# Mutations in a minibinder designed against Immunity protein 50

Target, Immunity protein 50 from Burkholderiaceae (possibly a single domain): MNKPEQTWGWELATQSDMLKRMLGTYTSFHDSAVRSFCMIRRRERREGVDGLPMSGMRTRDLVDVQLEVLHDRYGPPPAGRTHDYVVFLDCLDVRTAEIDINAMLEEATIMEMSLTKTEGGLLKLDLVPNVGLDIRLTCVQVVIRDLQPYVRPSS

Starting binder, 78 residues: SDDDEEKILEMIRKYFEQEEDDDIRTFNFNLNSGFKKIKFEVDDDGDEYLYIWIKNDDDGSETVIEINLTKNTVKELQ

Predicted complex (target, then binder):
């Protein structure tokens, strides 16, 4: 029997085909590192139909989490490849988040990062560390915003 | 340490210096900061809470800061 290819749930993310195209496969992000994380308070506005007045504008404040992930930062160097990628990952409309930081280490590495769908239809992002940063969050949408090349720093 | 707590408080202050009517306001986290845990949740009334735990490495004490993002309040929890 053919085994399903392991995806770690990344098919659930918007624009996730960029992962396959640029990295060659969906990835667990094993031995990757988080370069940056921020939380953004974003105002979403809803307007009426074009040309029709509405008695008020409805607004909604949302929280997003943005991650920059150095893919394969501590993995073995790939044969024949000249660069790696930074993955820009947006978690939109976060409903819960829990982020634990191990203060003993300045450079956290990822054991596995994955997406699952909850019973309520939200996405759950789970970043399991080798060391350091642990992230568990739920949100409405996860977007692979961009992949940008980077070259590992020389020692 | 007191330096780590000051860095977190500065981050919070910078967040509140951004105008409330801006479409985007940002918390920029430094992974080398002294905080140990961040929690975000939305309660049943729709209020959005951000909690930040800061551990003092010198004596093991913890400071917990609660930010109500909906009402724009900040308090240190006892």
């Amino acid at each position: 029997m053919n085994k399903p290819e392991q995806t770690w749930g990344w098919e659930l993310a918007t624009q996730s085909d960029m992962l396959k195209r640029m990295l060659g496969t969906y990835t667990s992000f094993h031995d990757s590192a988080v370069r940056s994380f921020c939380m953004i308070r974003r105002r979403e506005r809803r307007e009426g139909v074009d040309g029709l007045p509405m008695s008020g504008m409805r607004t909604r404040d949302l929280v997003d989490v943005q991650l920059e992930v150095l893919h394969d930062r501590y993995g073995p160097p790939p044969a024949g490849r000249t660069h790696d990628y930074v993955v820009f990952l947006d978690c939109l409309d976060v409903r819960t988040a829990e982020i634990d930081i191990n203060a003993m280490l300045e450079e956290a590495t990822i054991m596995e990062m994955s997406l699952t769908k909850t019973e309520g239809g939200l996405l759950k992002l789970d970043l399991v560390p080798n060391v350091g940063l642990d992230i568990r969050l739920t949100c409405v949408q996860v977007v692979i915003r961009d992949l940008q090349p980077y070259v590992r720093p020389s020692s | 340490s007191d330096d780590d707590e000051e860095k977190i408080l500065e981050m919070i202050r910078k967040y509140f210096e951004q105008e409330e009517d801006d479409d985007i306001r940002t918390f920029n986290f430094n992974l080398n900061s002294g905080f140990k845990k961040i929690k975000f949740e939305v309660d049943d009334d729709g209020d959005e809470y951000l909690y930040i735990w800061i551990k003092n490495d010198d004596d093991g004490s913890e400071t917990v800061i609660e930010i109500n993002l909906t009402k724009n309040t900040v308090k240190e929890l006892q």

The site lay mainly on two target strands, Phe37 to Arg43 and Arg95 to Ile101, which paired with the binder's first and second strands, respectively. It combined a hydrophobic surface (Phe37, Met39, Val63, Ile99) with a basic edge (Arg41, Arg43, Arg45). All structures and binding changes were computed, and none was confirmed by measurement.

## I24E+E48A

When I24E+E48A was introduced into the starting design, predicted binding declined sharply. Ala48 could not keep the salt bridge from Glu48 to target Arg41, and Glu24 lost the marginal contact of Ile24 with target Ile40 and Arg41. The binder shifted, and its Leu69 lost a backbone hydrogen bond to the same arginine.

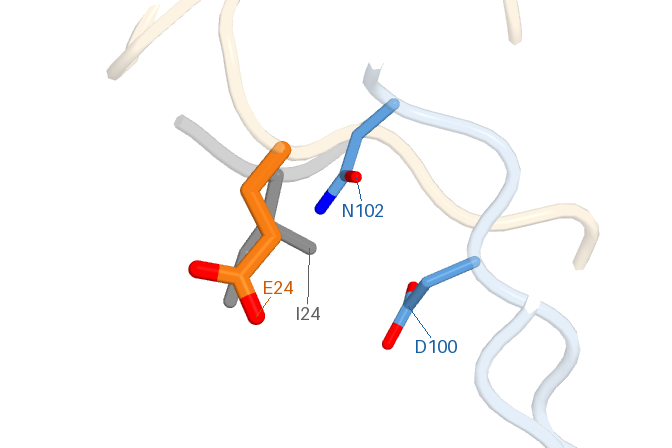
I24E near target Asp100 and Asn102, with the old binder laid onto the new pose; in close-ups, old side chains are gray, new ones orange and target residues blue. Only one of the repeated predictions is pictured each time, with dashes for its possible hydrogen bonds; the text goes by what most predictions agree on, which may be fewer bonds.

## I24E+K36E+E48A+K75V

With I24E+K36E+E48A+K75V in the sequence, predicted affinity was much lower than for the starting design. The binder docked differently: the backbone of its residue 36 paired with target Arg41 instead of Ile101, and Ala48 lay against target Leu105. Binder position 75 made no lasting contact before or after.

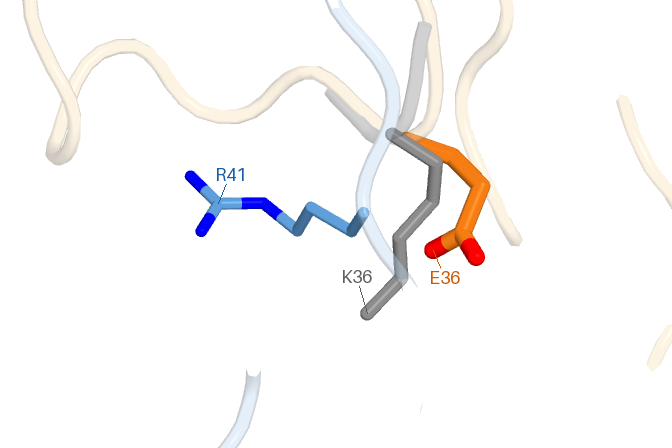
K36E and target Arg41, with the old binder laid onto the new pose.

## D23W+R25W+F35M+F40K

After the binder acquired D23W+R25W+F35M+F40K, the complex was predicted to be far less stable, and no reliable pose emerged. Binder Phe40 had occupied a largely nonpolar pocket formed by target Met39, Val63 and Val94 to Thr96, where a lysine charge would probably be costly. D23W also removed the carboxylate that had paired with target Arg45.

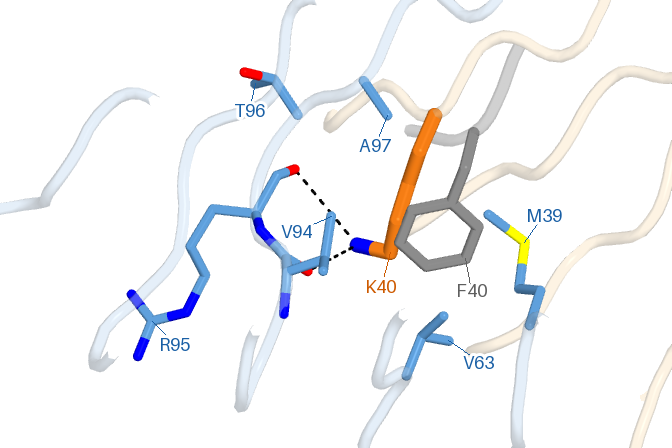
F40K with target Met39, Val63 and Val94 to Ala97.

## I24E+N28P+E48L+E76K

Introducing I24E+N28P+E48L+E76K weakened predicted binding. Leu48 exchanged the salt bridge with target Arg41 for contact with target Asp61 and Leu62, while Glu24 settled against target Ile40 and Arg42. Pro28 remained peripheral and Lys76 stayed off the interface. Binder Leu31 lost contact with target Phe37, which may have contributed.

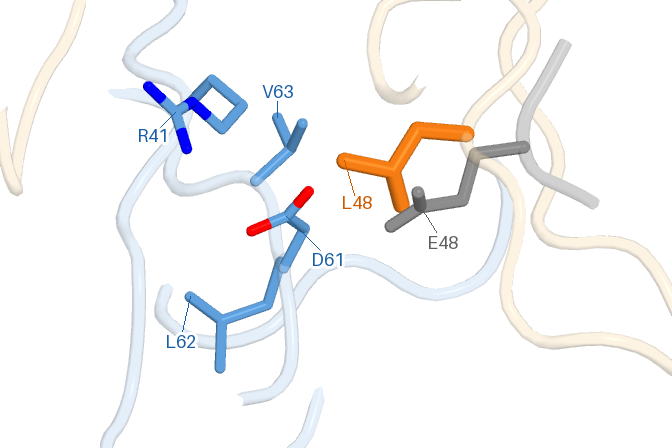
E48L with target Arg41, Asp61, Leu62 and Val63.

## F29L+L31A+E41W+E48N

Once F29L+L31A+E41W+E48N was in place, computed affinity was lower. In the loop after the binder's first strand, Leu29 kept target Phe37 but no longer reached Met39. Ala31 touched target Leu105 in place of Val34, Phe37 and Leu133. Trp41 only grazed the target, and Asn48 traded the salt bridge for a hydrogen bond to the backbone of target Asp61. Reduced hydrophobic coverage by the loop was a plausible cause.

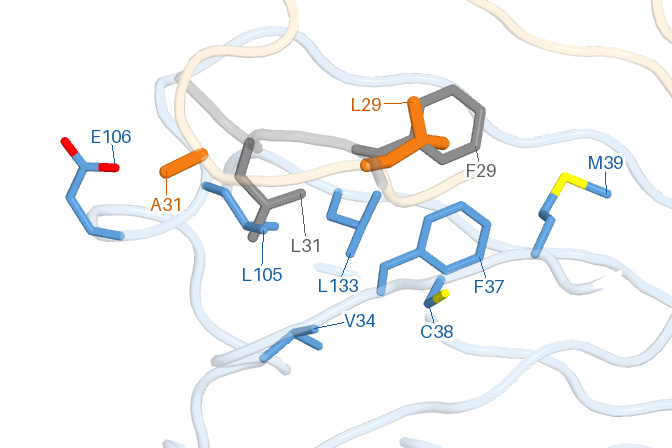
L31A and F29L with target Val34, Phe37, Met39, Leu133 and nearby residues.

## F40D+E41D

With F40D+E41D, the modelled complex was much less stable and could not be placed with confidence. Binder Glu41 had only brushed target Arg95, whereas Phe40 had filled the pocket. Replacing that ring with a short, charged side chain that is hard to bury was the likelier cause.

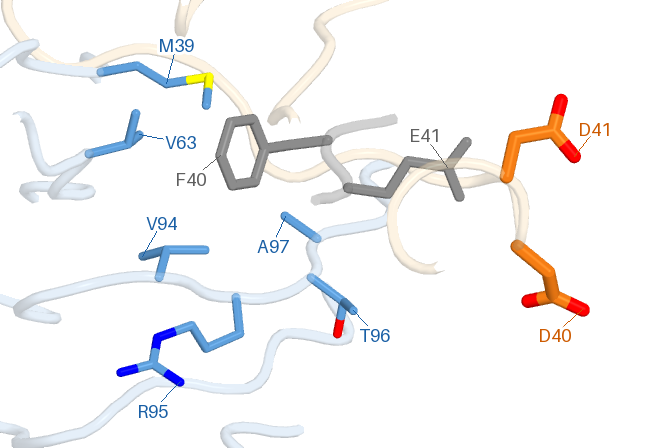
F40D and E41D with target Met39, Val63 and Val94 to Ala97, the variant laid onto the earlier pose.

## E20D+R25K+F40H+E48H

When E20D+R25K+F40H+E48H was introduced, predicted binding improved, and this variant replaced the starting design as the current lead. Glu20 had only skimmed target Arg43, but Asp20 formed a salt bridge with target Arg41 and backbone hydrogen bonds to both arginines. Lys25 kept its strand pairing and lay along target Arg41, without the close approach of like charges seen for Arg25.

His40 retained a flat ring in the pocket and the backbone bond to target Ala97. His48 hydrogen-bonded to the backbone of target Asp61 and rested against Leu62 and Val63. Asp20 thus appeared to take over the charge pairing from Glu48, although no single mutation could be credited.

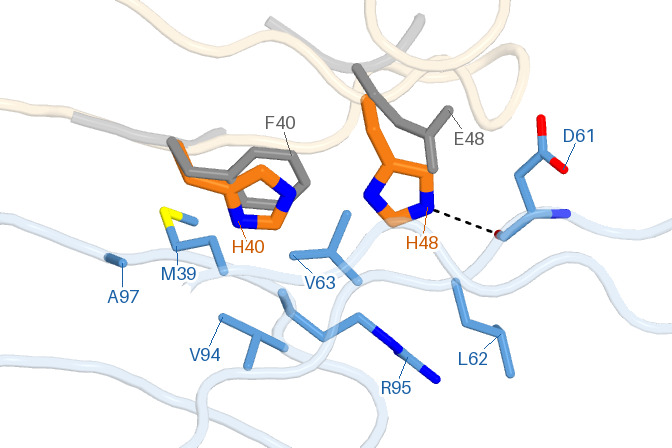
F40H and E48H with target Met39, Asp61, Leu62, Val63, Val94, Arg95 and Ala97.

## F35L+E41P

Once F35L+E41P was added to the current lead, predicted affinity fell steeply, with no dependable pose. Binder Phe35 had covered target Ile101, and leucine offered less surface. Proline lacks a backbone NH and may have distorted the binder's second strand beside His40. The two effects were not separated.

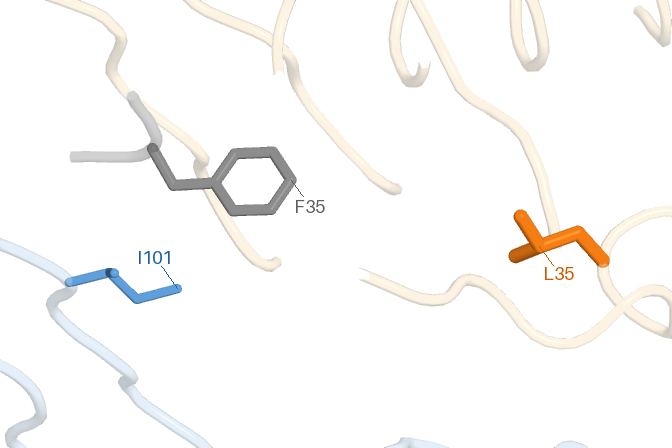
F35L and target Ile101, the variant laid onto the earlier pose.

## K25R+K36P+I38V+H40Y

The complex carrying K25R+K36P+I38V+H40Y was predicted to be far less stable than that of the current lead. Tyr40 reached more of the pocket and hydrogen-bonded to the backbone of target Val94. However, Val38 lost the packing of Ile38 against target Ile99, Arg25 again crowded the charge of target Arg41, and binder Asp20 lost its bonds to target Arg41 and Arg43. Pro36 kept its backbone bond to target Ile101. The scattered losses apparently outweighed the added pocket contacts.

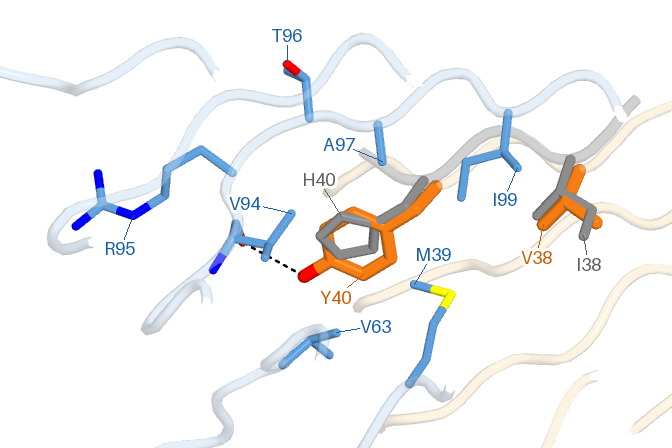
H40Y and I38V with target Met39, Val63, Val94 to Ala97 and Ile99.

## N30A+I38M

When N30A+I38M was introduced, predicted binding held about steady, and the current lead was kept. Binder position 30 had no persistent target contact in either form. Met38 preserved both the backbone bond and the packing with target Ile99, suggesting that another long hydrophobic side chain could serve there.

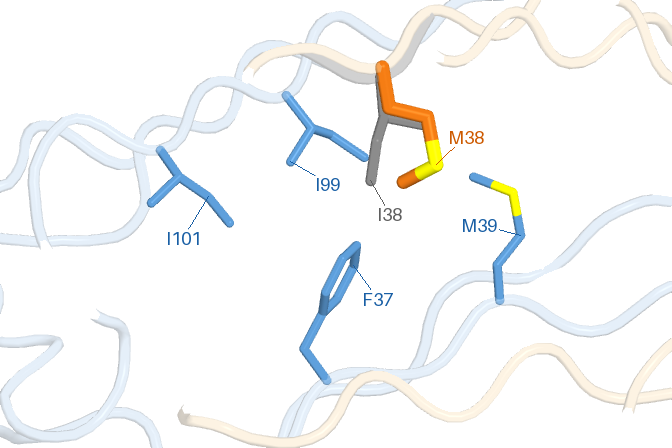
I38M with target Phe37, Met39, Ile99 and Ile101.

## D22E+F29R+H40L+L69A

With D22E+F29R+H40L+L69A in the sequence, expected affinity was much lower, and no convincing pose was found. Arg29 put a charge where phenylalanine had covered target Phe37, Cys38 and Met39, and Leu40 removed the ring from the pocket. Either could have been disruptive. Binder Asp22 had supplied a backbone bond to target Arg41, while Leu69 had been marginal.

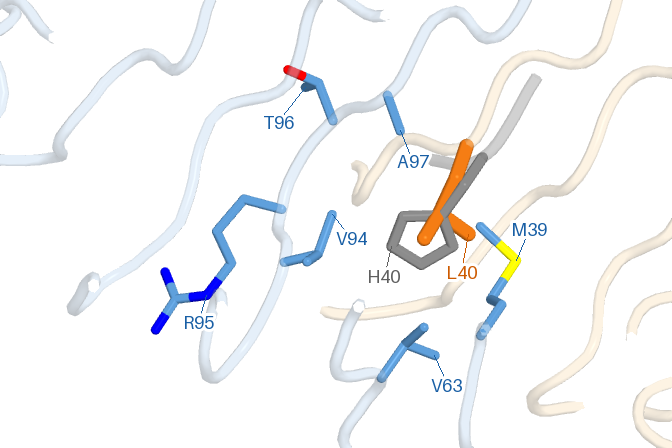
H40L with target Met39, Val63 and Val94 to Ala97.

## I24E+K25R

After the binder acquired I24E+K25R, the modelled complex was about as stable as before, and the current lead was retained. Glu24 lay against target Ile40 and Arg42, as isoleucine had. Arg25 restored the like-charge approach to target Arg41, and binder Asp20 lost its backbone bonds, but binder Thr70 gained hydrogen bonds to target Arg43 and Asp61. Both mutations were therefore tolerated here, making them unlikely sole causes of the earlier declines.

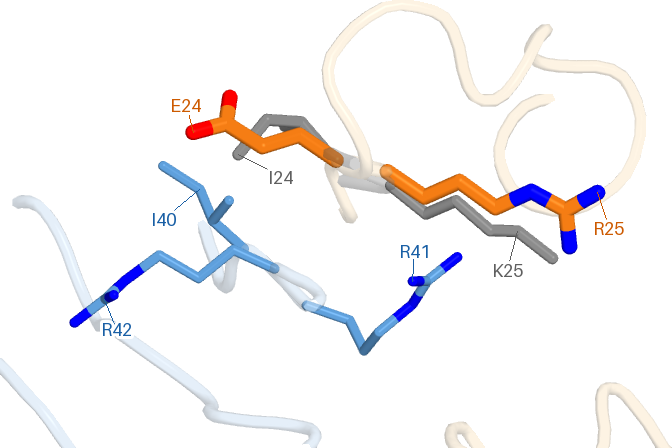
K25R and I24E with target Ile40, Arg41 and Arg42.

## D22S+F27L

Introducing D22S+F27L improved predicted binding, and this variant became the current lead. Ser22 kept the backbone bond to target Arg41. Leu27 stayed paired with target Met39 through the backbone but gave up the side-chain contact made by phenylalanine. Binder His40 gained packing against target Ala97, while Phe29 lost target Cys38. These small changes did not clearly explain the gain.

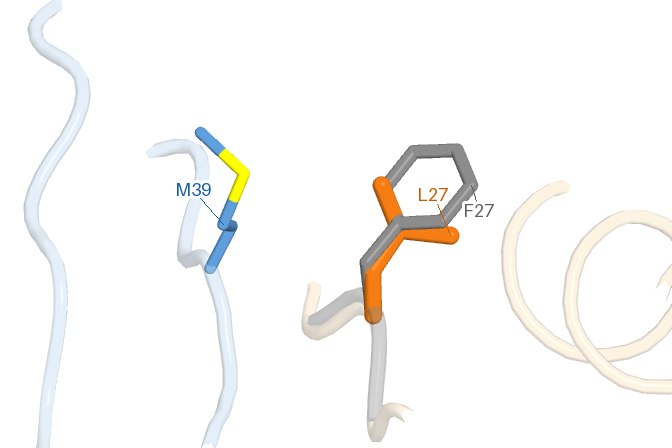
F27L and target Met39.

## Y15N+L50A

Once Y15N+L50A was added to the current lead, predicted affinity was lower. Tyr15, on the binder's helix, had leaned against target Arg41, and Leu50, on its third strand, against target Met39. Asn15 made no lasting contact, Ala50 hardly reached the methionine, and binder Asp20 lost its bonds to the target arginines. The larger residues probably supported the interface from behind the paired strands.

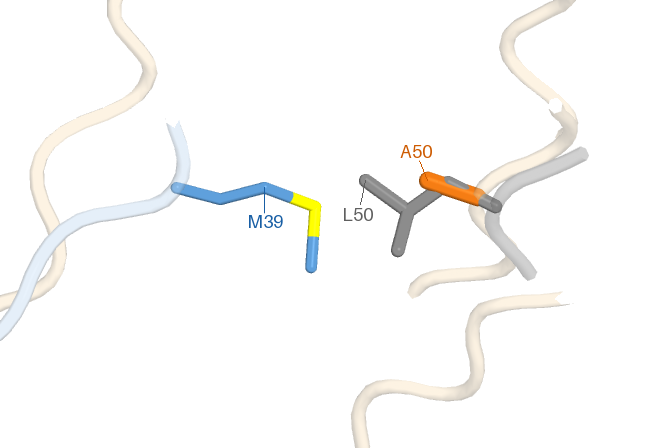
L50A and target Met39.

## T26F+N28I+F35Y+K37W

With T26F+N28I+F35Y+K37W, the computed complex was far less stable. Tyr35 and Trp37 both hydrogen-bonded to target Asp100, but Tyr35 left the Ile101 contact that phenylalanine had made. Phe26 formed a backbone bond to target Met39 in place of the threonine's packing on Cys38 and Ile40, and Ile28 made no stable contact. Binder Asp20 and Asp23 lost their salt bridges, suggesting that the first strand and preceding loop had been displaced.

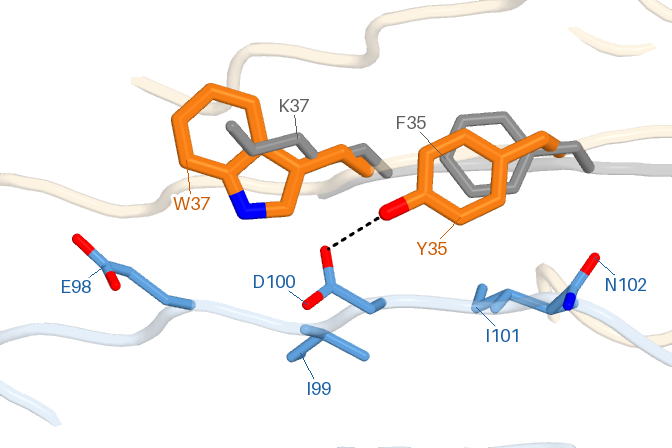
F35Y and K37W with target Glu98 to Asn102.

## N28F+F29K+K36Y+L50S

When N28F+F29K+K36Y+L50S was introduced, predicted binding declined sharply and the pose shifted. Lys29 touched target Cys38 but lost the backbone bond to Phe37 and the packing against Phe37 and Met39. Ser50 largely withdrew from target Met39, and binder Asp20 lost its arginine contacts. New contacts from Phe28 to target Met39 and from Tyr36 to target Ile101 apparently did not offset placing polar residues over the hydrophobic surface.

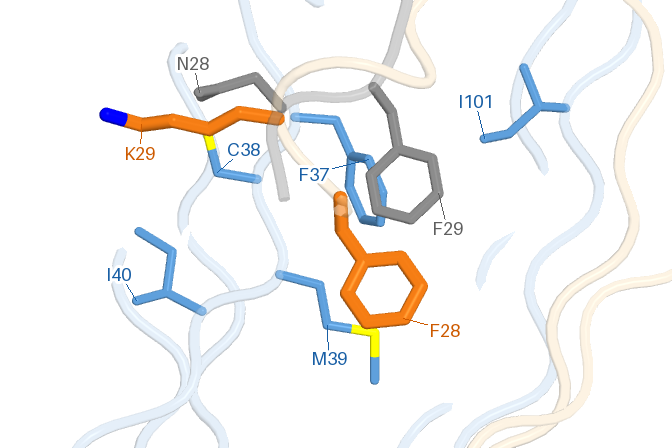
F29K and N28F with target Phe37 to Ile40 and Ile101.

## Final design and interface preferences

The best design carried E20D+D22S+R25K+F27L+F40H+E48H. It had a confidently modelled interface and was predicted to bind better than the starting design.

Final sequence: SDDDEEKILEMIRKYFEQEDDSDIKTLNFNLNSGFKKIKHEVDDDGDHYLYIWIKNDDDGSETVIEINLTKNTVKELQ

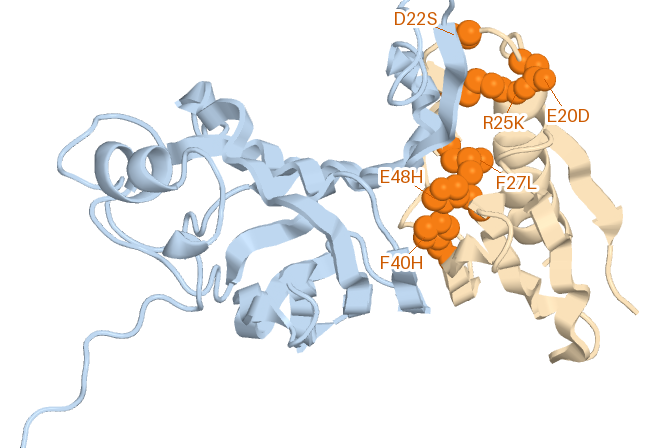
The whole final complex, with the target pale blue, the binder pale orange and side chains that differ from the start as orange spheres.

The predictions favored a binder that paired with both target strands, through binder residues 23, 25, 27 and 29 on one side and 36, 38 and 40 on the other. Hydrophobic coverage came from binder Phe29 and Leu31 over target Phe37, Leu50 against Met39, Phe35 against Ile101, and isoleucine or methionine at 38 against Ile99. The pocket beside target Val63 was best served by a ring at binder position 40, histidine in the best design, with His48 alongside. At the basic edge, the favored arrangement paired binder Asp20 and Asp23 with target Arg41 and Arg45, supported by Tyr15.

The predictions disfavored variants with charged side chains at binder positions 29 or 40, smaller ones at 15, 31 or 50, replacements for Phe35, or proline in the paired strands. They also disfavored removing the salt bridge to target Arg41 without supplying another. Because mutations were always combined, these preferences remained inferences about individual positions.